Designing a nanobody against a DUF4242 domain

A helical surface that mixes methionine, valine and phenylalanine with lysines and acidic residues sets a binder two chemical tasks: covering nonpolar groups, and leaving nearby charges either paired or in water. The site considered here, on a DUF4242 domain-containing protein from Candidatus Pelagibacterales, was such a surface.

Target sequence: MKNYMVTHTFKSKEAKAKMIEVTGSMSMEDMTKAMTSENAKCQMSWSTPGDNLTMYCWWKGTDPDAINKQLESMNDFYEPHKFVECTDDIIDFNA

Starting nanobody: DVQLQASGGGSVQAGGSLRLSCVASQNVEDFFELGWYRQVPGSQRERVALILGGYTKYAGSVEGRFTISRDNAKNSIYLQMNNLKPEDSAVYYCRARNTGDYWGQGTQVTVSS

Computed backbone of the complex, before any changes:
């Protein structure tokens, strides 16, 4: 499992609004299941405010294709995701 | 172990209707995603309909004609297929996802012109 910083970009503000509606209908347990498999697991997710179309997520995954497959049901709302592989050297200033 | 049992396929003339059923071996509420897919020989399996949390989505080719639903009391998901076309002929598979990924055995739909 490798670390990826992943940029998710909504296709439009209408797509962002729809995703907010979809995720708002899900429990945290269901959201966790949607973001977790043997080959991909979201660690943290940051949304941007207002009409900004960008989300930033830290994923652990075997490769970008595994993360894309994990998100297959949601990918219609996004432009192609951008993946930046990161090292395992994580500095947590709050630890 | 999760088992999905699909049924309700058959032969119908164009313009007709069918209702597919899929019974799960556990509560369908345990899955964040429920869906129906179809496959013709030689092609990749394509998504037809999806329930994701409280949201439903359809392939463009079936929107307005097909309806996915679930009945939590019967641990079942359904696909109501109206105004069927020969292009809808395929094996239809139900799918359920949680941390695992589970598929039904398929049910054949044949639409004759």
């Amino acid at each position: 499992m490798k670390n990826y910083m992943v940029t998710h970009t909504f296709k439009s503000k209408e797509a962002k609004a729809k995703m907010i509606e979809v995720t708002g209908s899900m429990s945290m347990e269901d959201m966790t299941k949607a973001m977790t498999s043997e080959n991909a697991k979201c660690q943290m997710s940051w949304s941007t405010p207002g009409d900004n179309l960008t989300m930033y997520c830290w994923w652990k995954g075997t490769d970008p294709d595994a993360i894309n497959k994990q998100l297959e049901s949601m990918n219609d709302f996004y432009e192609p995701h951008k993946f930046v592989e990161c090292t395992d050297d994580i500095i947590d200033f709050n630890a | 172990d999760v088992q999905l049992q699909a049924s309700g396929g058959g032969s119908v003339q164009a313009g007709g209707s069918l209702r597919l059923s899929c019974v799960a071996s556990q509560n369908v509420e345990d899955f964040f995603e429920l869906g129906w897919y179809r496959q013709v020989p030689g092609s990749q399996r394509e998504r037809v309909a999806l329930i994701l949390g409280g949201y439903t989505k359809y392939a463009g080719s079936v929107e307005g004609r097909f309806t996915i639903s679930r009945d939590n009391a019967k641990n079942s998901i359904y696909l109501q297929m109206n105004n069927l076309k020969p292009e809808d002929s395929a094996v239809y598979y139900c799918r359920a996802r949680n941390t695992g990924d589970y598929w039904g055995q398929g049910t054949q739909v044949t639409v004759s012109s």

All structures and outcomes were computed, so "stronger" and "weaker" refer to predictions rather than measured affinities. Numbering runs sequentially along each chain, without an antibody scheme, and residues belong to the nanobody unless assigned to the target. Each variant was made from, and compared with, the current lead.

The first variant changed F to L at position 32 and T to L at position 99. F32, in CDR1, lay against target M26, D30, K33 and A34, while T99, in CDR3, touched target K33. Predicted binding was far weaker. No reliable complex emerged, and the loss could not be assigned to either leucine.

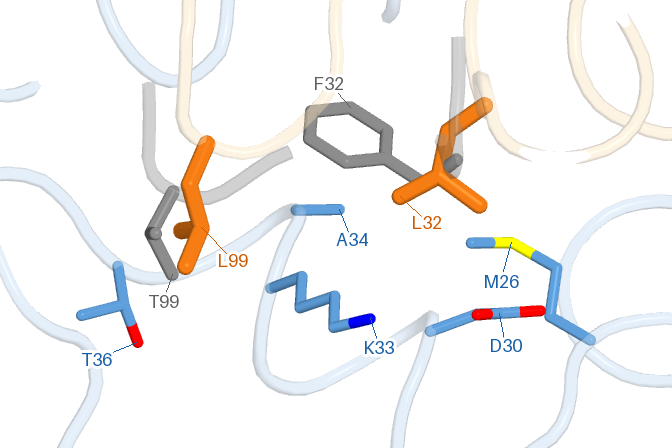
F to L at 32 and T to L at 99 near target M26, D30, K33, A34 and T36, with old side chains gray, new ones orange and target residues blue. Only one of the repeated predictions is pictured each time, with dashes for its possible hydrogen bonds; the discussion ignores those that don't recur across predictions.

Changing only F to W at position 32 put a larger ring against the patch around target M26 and A34. This was predicted to impair binding severely. The binding geometry became uncertain, perhaps because the indole was too bulky for the space.

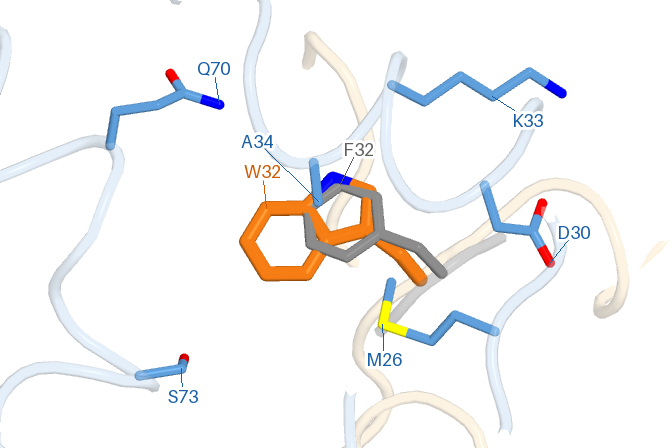
F to W at 32, with target M26, D30, K33, A34, Q70 and S73.

In CDR2, L52 rested on target V22 and M74, and a variant changed L to H at position 52. Predicted affinity fell sharply, and the model could not place the nanobody with confidence. A polar imidazole was probably a poor partner for these two nonpolar side chains.

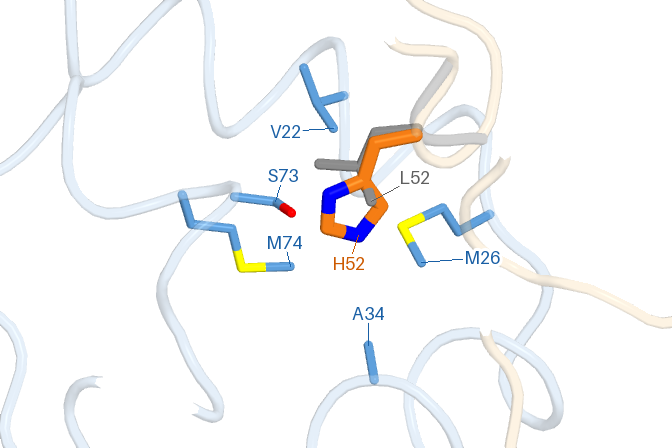
L to H at 52, overlaid on the earlier design's pose, with target V22, M26, A34, S73 and M74.

F to W at position 32 was then combined with L to S at position 52, altering the contacts with both the target's A34 patch and its V22 and M74. The pair was predicted to be very harmful and gave no dependable complex. Since tryptophan had done as much alone, this said little about serine.

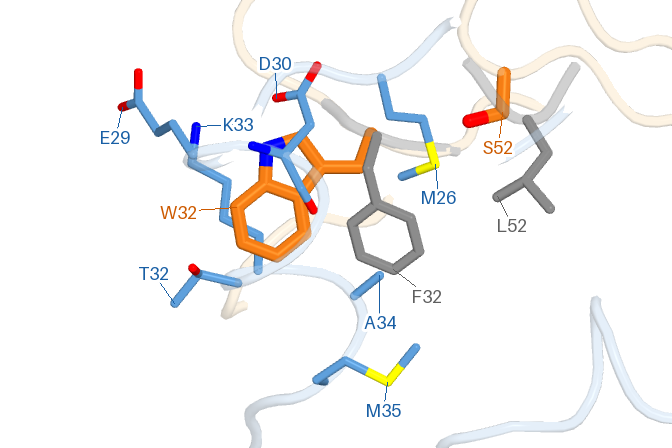
F to W at 32 and L to S at 52, overlaid on the earlier design's pose, with target M26, E29, D30 and T32 through M35.

Another CDR2 variant changed G to K at position 54 and K to F at position 57. The G54 backbone had hydrogen-bonded to target S25, and K57 had formed a salt bridge with target D76. Predicted binding was stronger, and this became the current lead. K54 kept the backbone bond and also leaned on target S25, while F57 exchanged the salt bridge for packing against target K18, V22 and F77. L52 now reached target M26, and Y55 reached target E21 and S25. Broader packing plausibly outweighed the lost ion pair, although neither change was tested alone.

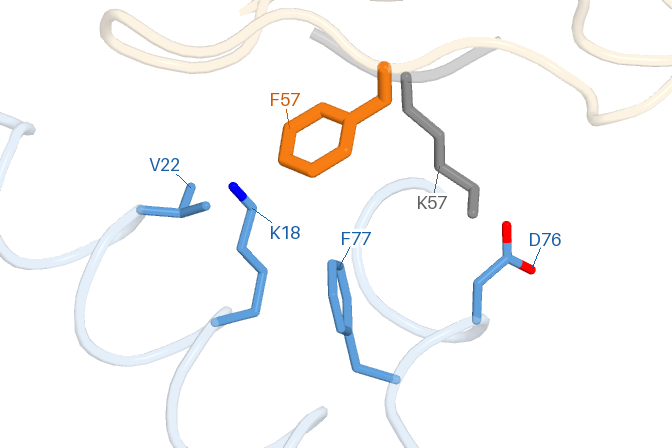
K to F at 57, with target K18, V22, D76 and F77.

Next came F to M at position 57 with R to D at position 97. F57 had covered target K18, V22 and F77, and R97, in CDR3, had hydrogen-bonded to target S73 and the backbone of target Q70. Predicted affinity decreased greatly, with no trustworthy structure. Aspartate cannot donate those bonds and might have been repelled by target E72, but methionine could also have contributed.

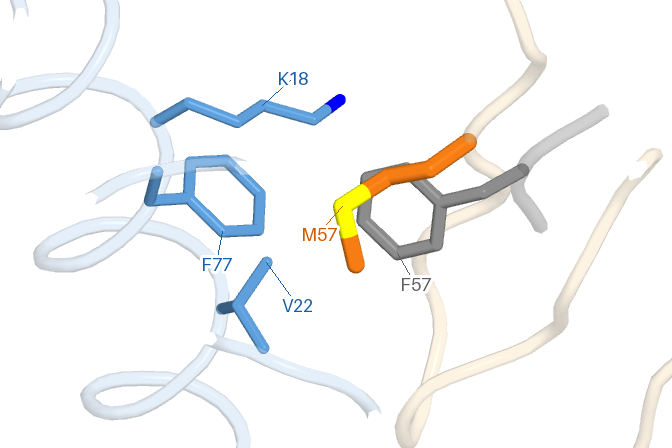
F to M at 57, with target K18, V22 and F77.

F to W at position 32 was tried on the current lead, where F32 still contacted target M26, D30, K33 and A34. Predicted binding was again much weaker and the complex unresolved. The altered CDR2 evidently did not make room for the larger ring.

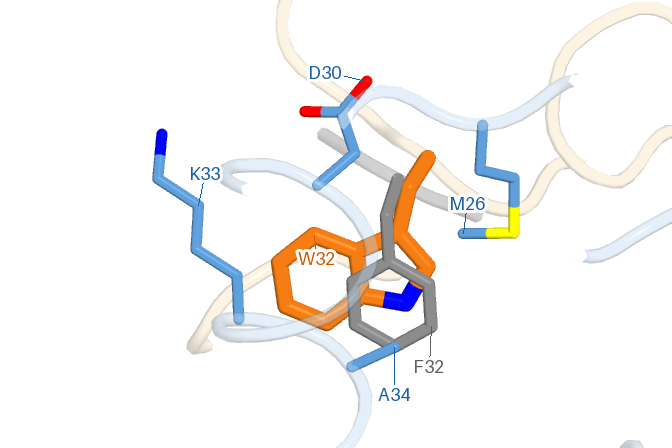
F to W at 32, with target M26, D30, K33 and A34.

Y55, in CDR2, lay along one target helix, touching its K18, E21, V22 and S25. Changing Y to W at position 55 was predicted to impair binding heavily. No credible arrangement was found, so excess bulk was only a possible explanation.

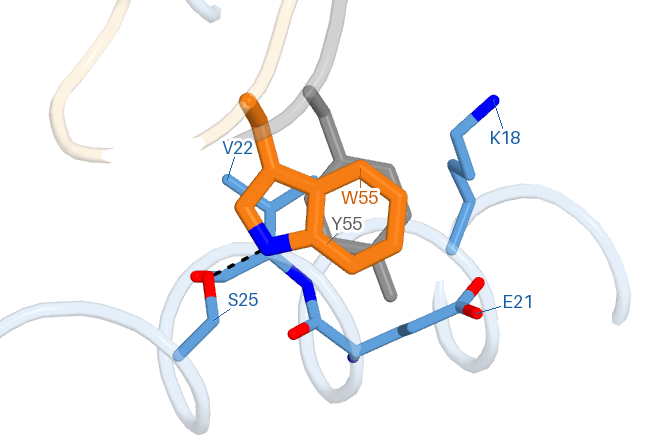
Y to W at 55, with target K18, E21, V22 and S25.

The same contacts were probed by changing Y to V at position 55. Predicted affinity increased, and valine was carried forward. V55 touched only target E21 and V22, while elsewhere D101 came close to the like-charged target E72. These contacts did not explain the gain, though a compact side chain may have sat more easily beside the helix.

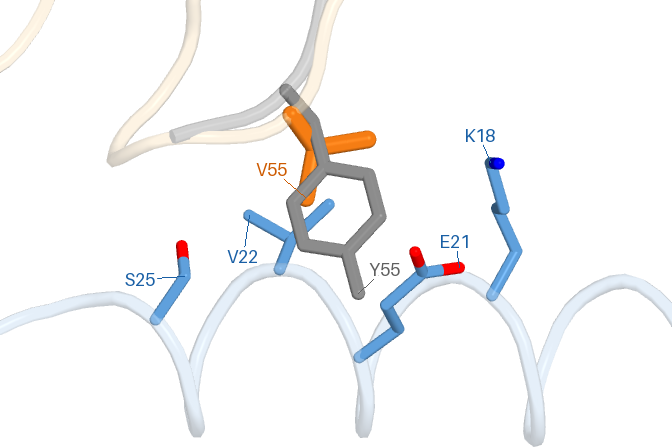
Y to V at 55, with target K18, E21, V22 and S25.

In CDR3, where threonine touched only target K33, a variant changed T to Y at position 99. This was predicted to improve binding greatly, giving a new current lead. Y99 spread across target T32, K33 and T36. Its broad ring probably covered the threonine methyl groups and the hydrocarbon part of the lysine, a span too wide for the original side chain.

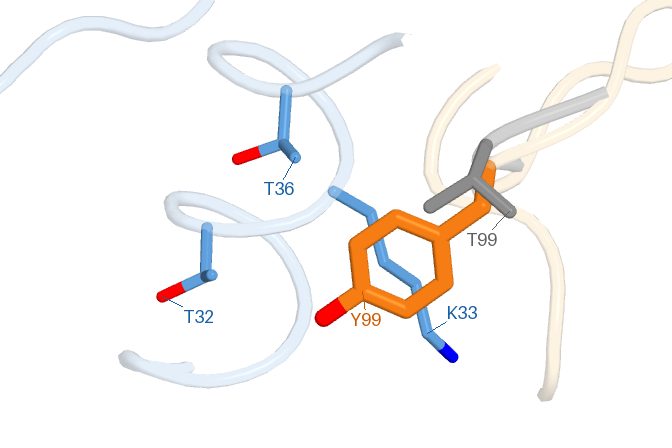
T to Y at 99, with target T32, K33 and T36.

V to F at position 55 was paired with Y to D at position 99. V55 had contacted target E21 and V22, and Y99 target T32, K33 and T36. Predicted binding was far weaker. F55 regained contact with target K18 and S25, but D99 only grazed target K33, and the nanobody's D30 lost its salt bridge and backbone hydrogen bond to that lysine. Damage around target K33 was a likely cause, though the two changes were not separated.

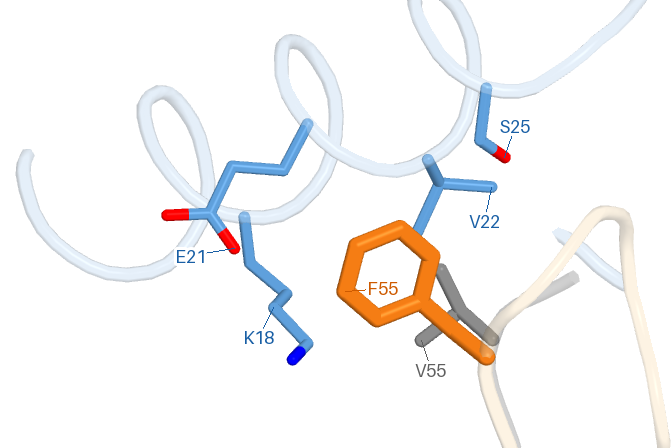
V to F at 55, with target K18, E21, V22 and S25.

F to N at position 32 and Y to L at position 99 replaced two rings that both touched target K33, with F32 also on target D30 and A34, and Y99 on target T32 and T36. Together they were predicted to be very harmful. N32 kept the same neighbours, but L99 reached only target T36. The nanobody's D30 lost its salt bridge, and L52 left target M26. Either smaller side chain could have loosened the fit.

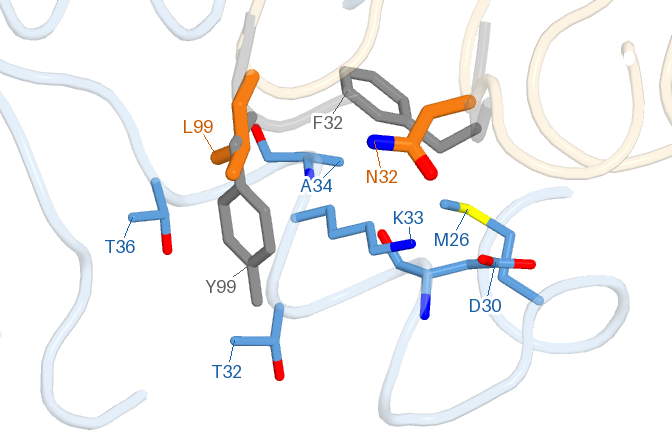
F to N at 32 and Y to L at 99, with target M26, D30, T32, K33, A34 and T36.

Changing F to Y at position 32 added a hydroxyl to the ring lying on target D30, K33 and A34. This was predicted to be harmless but no better, so phenylalanine stayed. Y32 kept those contacts and also touched target M26, suggesting that a six-membered ring fitted with or without the hydroxyl.

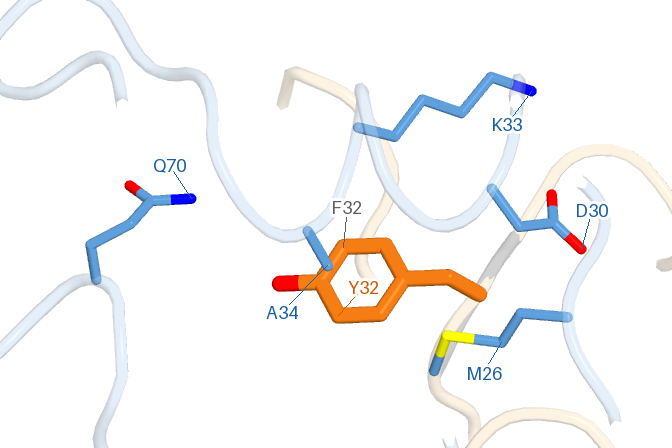
F to Y at 32, with target M26, D30, K33, A34 and Q70.

A further variant changed G to D at position 53 and R to I at position 97. G53, in CDR2, had just brushed target S25 and M26, and R97 had bonded to the backbone of target Q70. Predicted affinity dropped steeply, leaving no reliable complex. Crowding at 53 or the loss of a hydrogen-bond donor at 97 could each have been responsible.

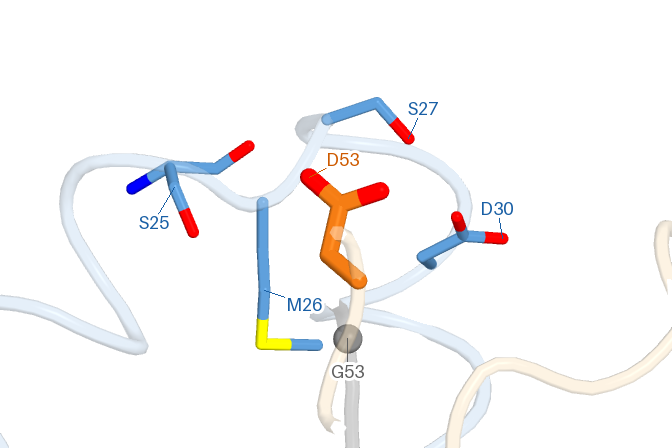
G to D at 53, with target S25, M26, S27 and D30.

G to S at position 53, made alone, placed a small side chain where glycine had skimmed target S25 and M26. Predicted binding was weaker. S53 packed against both and hydrogen-bonded to the side chain and backbone of target S25, but K54 lost its bond to that serine and the nanobody's D30 lost its salt bridge. The added atoms may have shifted the loop, costing more than the new bonds supplied.

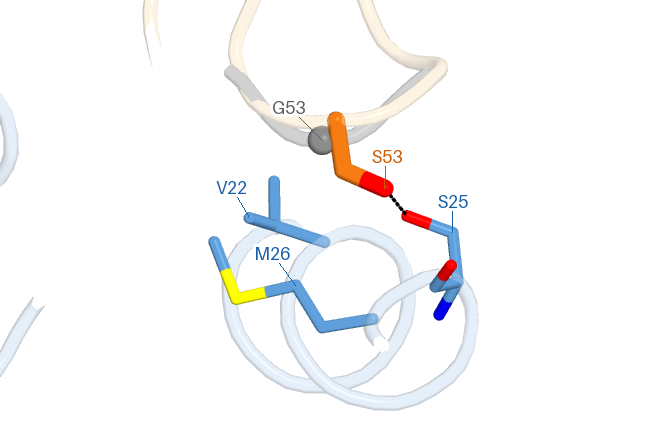
G to S at 53, with target V22, S25 and M26.

Y to S at position 99 removed the ring over target T32, K33 and T36 while keeping a hydroxyl. The change was predicted to impair binding severely. S99 made no lasting contact, and the salt bridge from the nanobody's D30 to target K33 disappeared. This supported the inference that tyrosine contributed mainly through its size and ring surface.

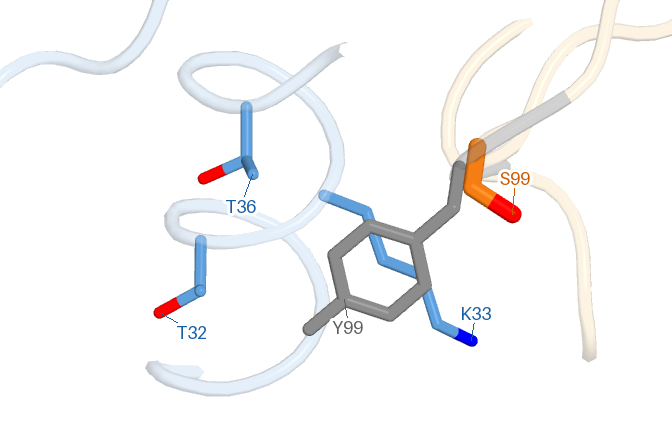
Y to S at 99, with target T32, K33 and T36.

Beside target E21 and V22, which valine contacted, a variant changed V to R at position 55. Predicted affinity decreased. R55 kept both contacts and formed a salt bridge with target E21, while L52 lost touch with target M26. An exposed ion pair often gains little in water, and the long side chain may have disturbed nearby packing.

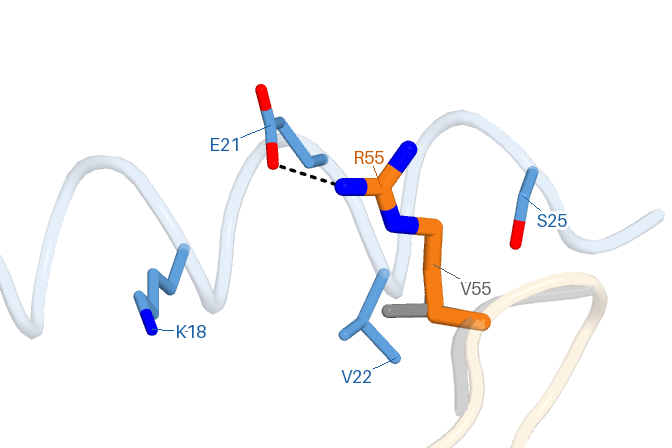
V to R at 55, with target K18, E21, V22 and S25.

L to I at position 50 accompanied F to V at position 57, both in CDR2. L50 had made marginal contact with target S73, and F57 had covered target K18, V22 and F77. Predicted binding was essentially unchanged, and the current lead was kept. I50 remained marginal and V57 retained only target F77. R97 gained a hydrogen bond to target S73, while the nanobody's D30 lost its salt bridge and L52 its contact with target M26. A full ring at 57 seemed dispensable, at least alongside I50.

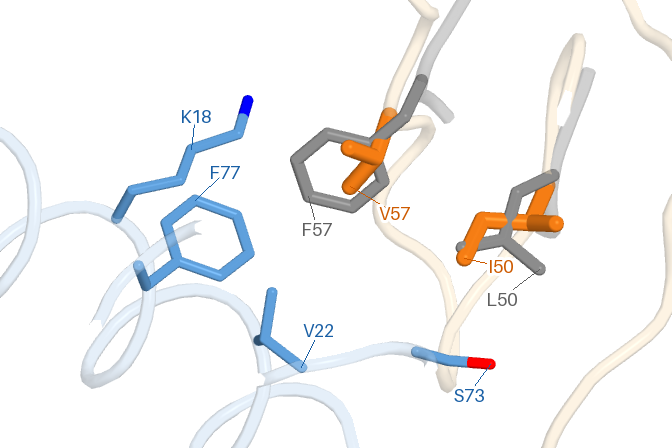
F to V at 57 and L to I at 50, with target K18, V22, S73 and F77.

F to S at position 32 substituted a small polar group for the ring on target D30, K33 and A34. Predicted binding was much weaker. S32 touched target D30 and A34 but no longer target K33. The nanobody's D30 salt bridge and the contact of L52 with target M26 also vanished, although framework R47 gained a bond to the backbone of target S73. Serine probably left the space underfilled.

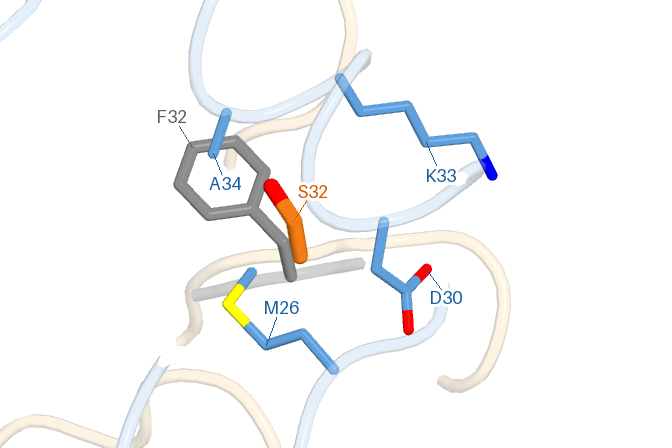
F to S at 32, with target M26, D30, K33 and A34.

The best design carried G to K at position 54, Y to V at position 55, K to F at position 57 and T to Y at position 99. Its interface was modelled with confidence, and its predicted binding was far stronger than that of the start.

Final nanobody: DVQLQASGGGSVQAGGSLRLSCVASQNVEDFFELGWYRQVPGSQRERVALILGKVTFYAGSVEGRFTISRDNAKNSIYLQMNNLKPEDSAVYYCRARNYGDYWGQGTQVTVSS

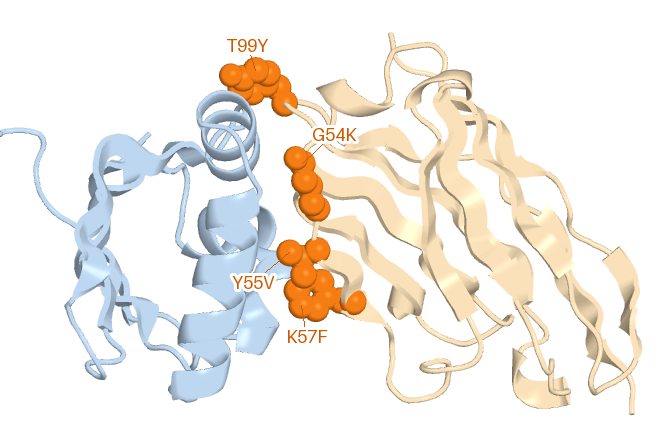
The final complex, with the target pale blue, the nanobody pale orange and side chains differing from the start as orange spheres.

The predictions favored well-sized packing groups on two parts of this target. Around target K33, they favored phenylalanine or tyrosine at 32, where tryptophan and serine both fared badly, and tyrosine at 99 to span target T32 through T36. Around target V22, they favored leucine at 52, glycine at 53, compact valine at 55 and, with less direct evidence, lysine at 54 and a nonpolar residue at 57 against target F77.

The modelled interface also kept polar links from the nanobody's D30, E33, R47, R95 and R97 to target K33, S73, D76, E72 and the Q70 backbone, respectively, though none was tested in isolation. The predictions argued against histidine at 52, tryptophan or arginine at 55, small side chains at 99, and adding a hydrogen bond or salt bridge at the expense of neighbouring contacts.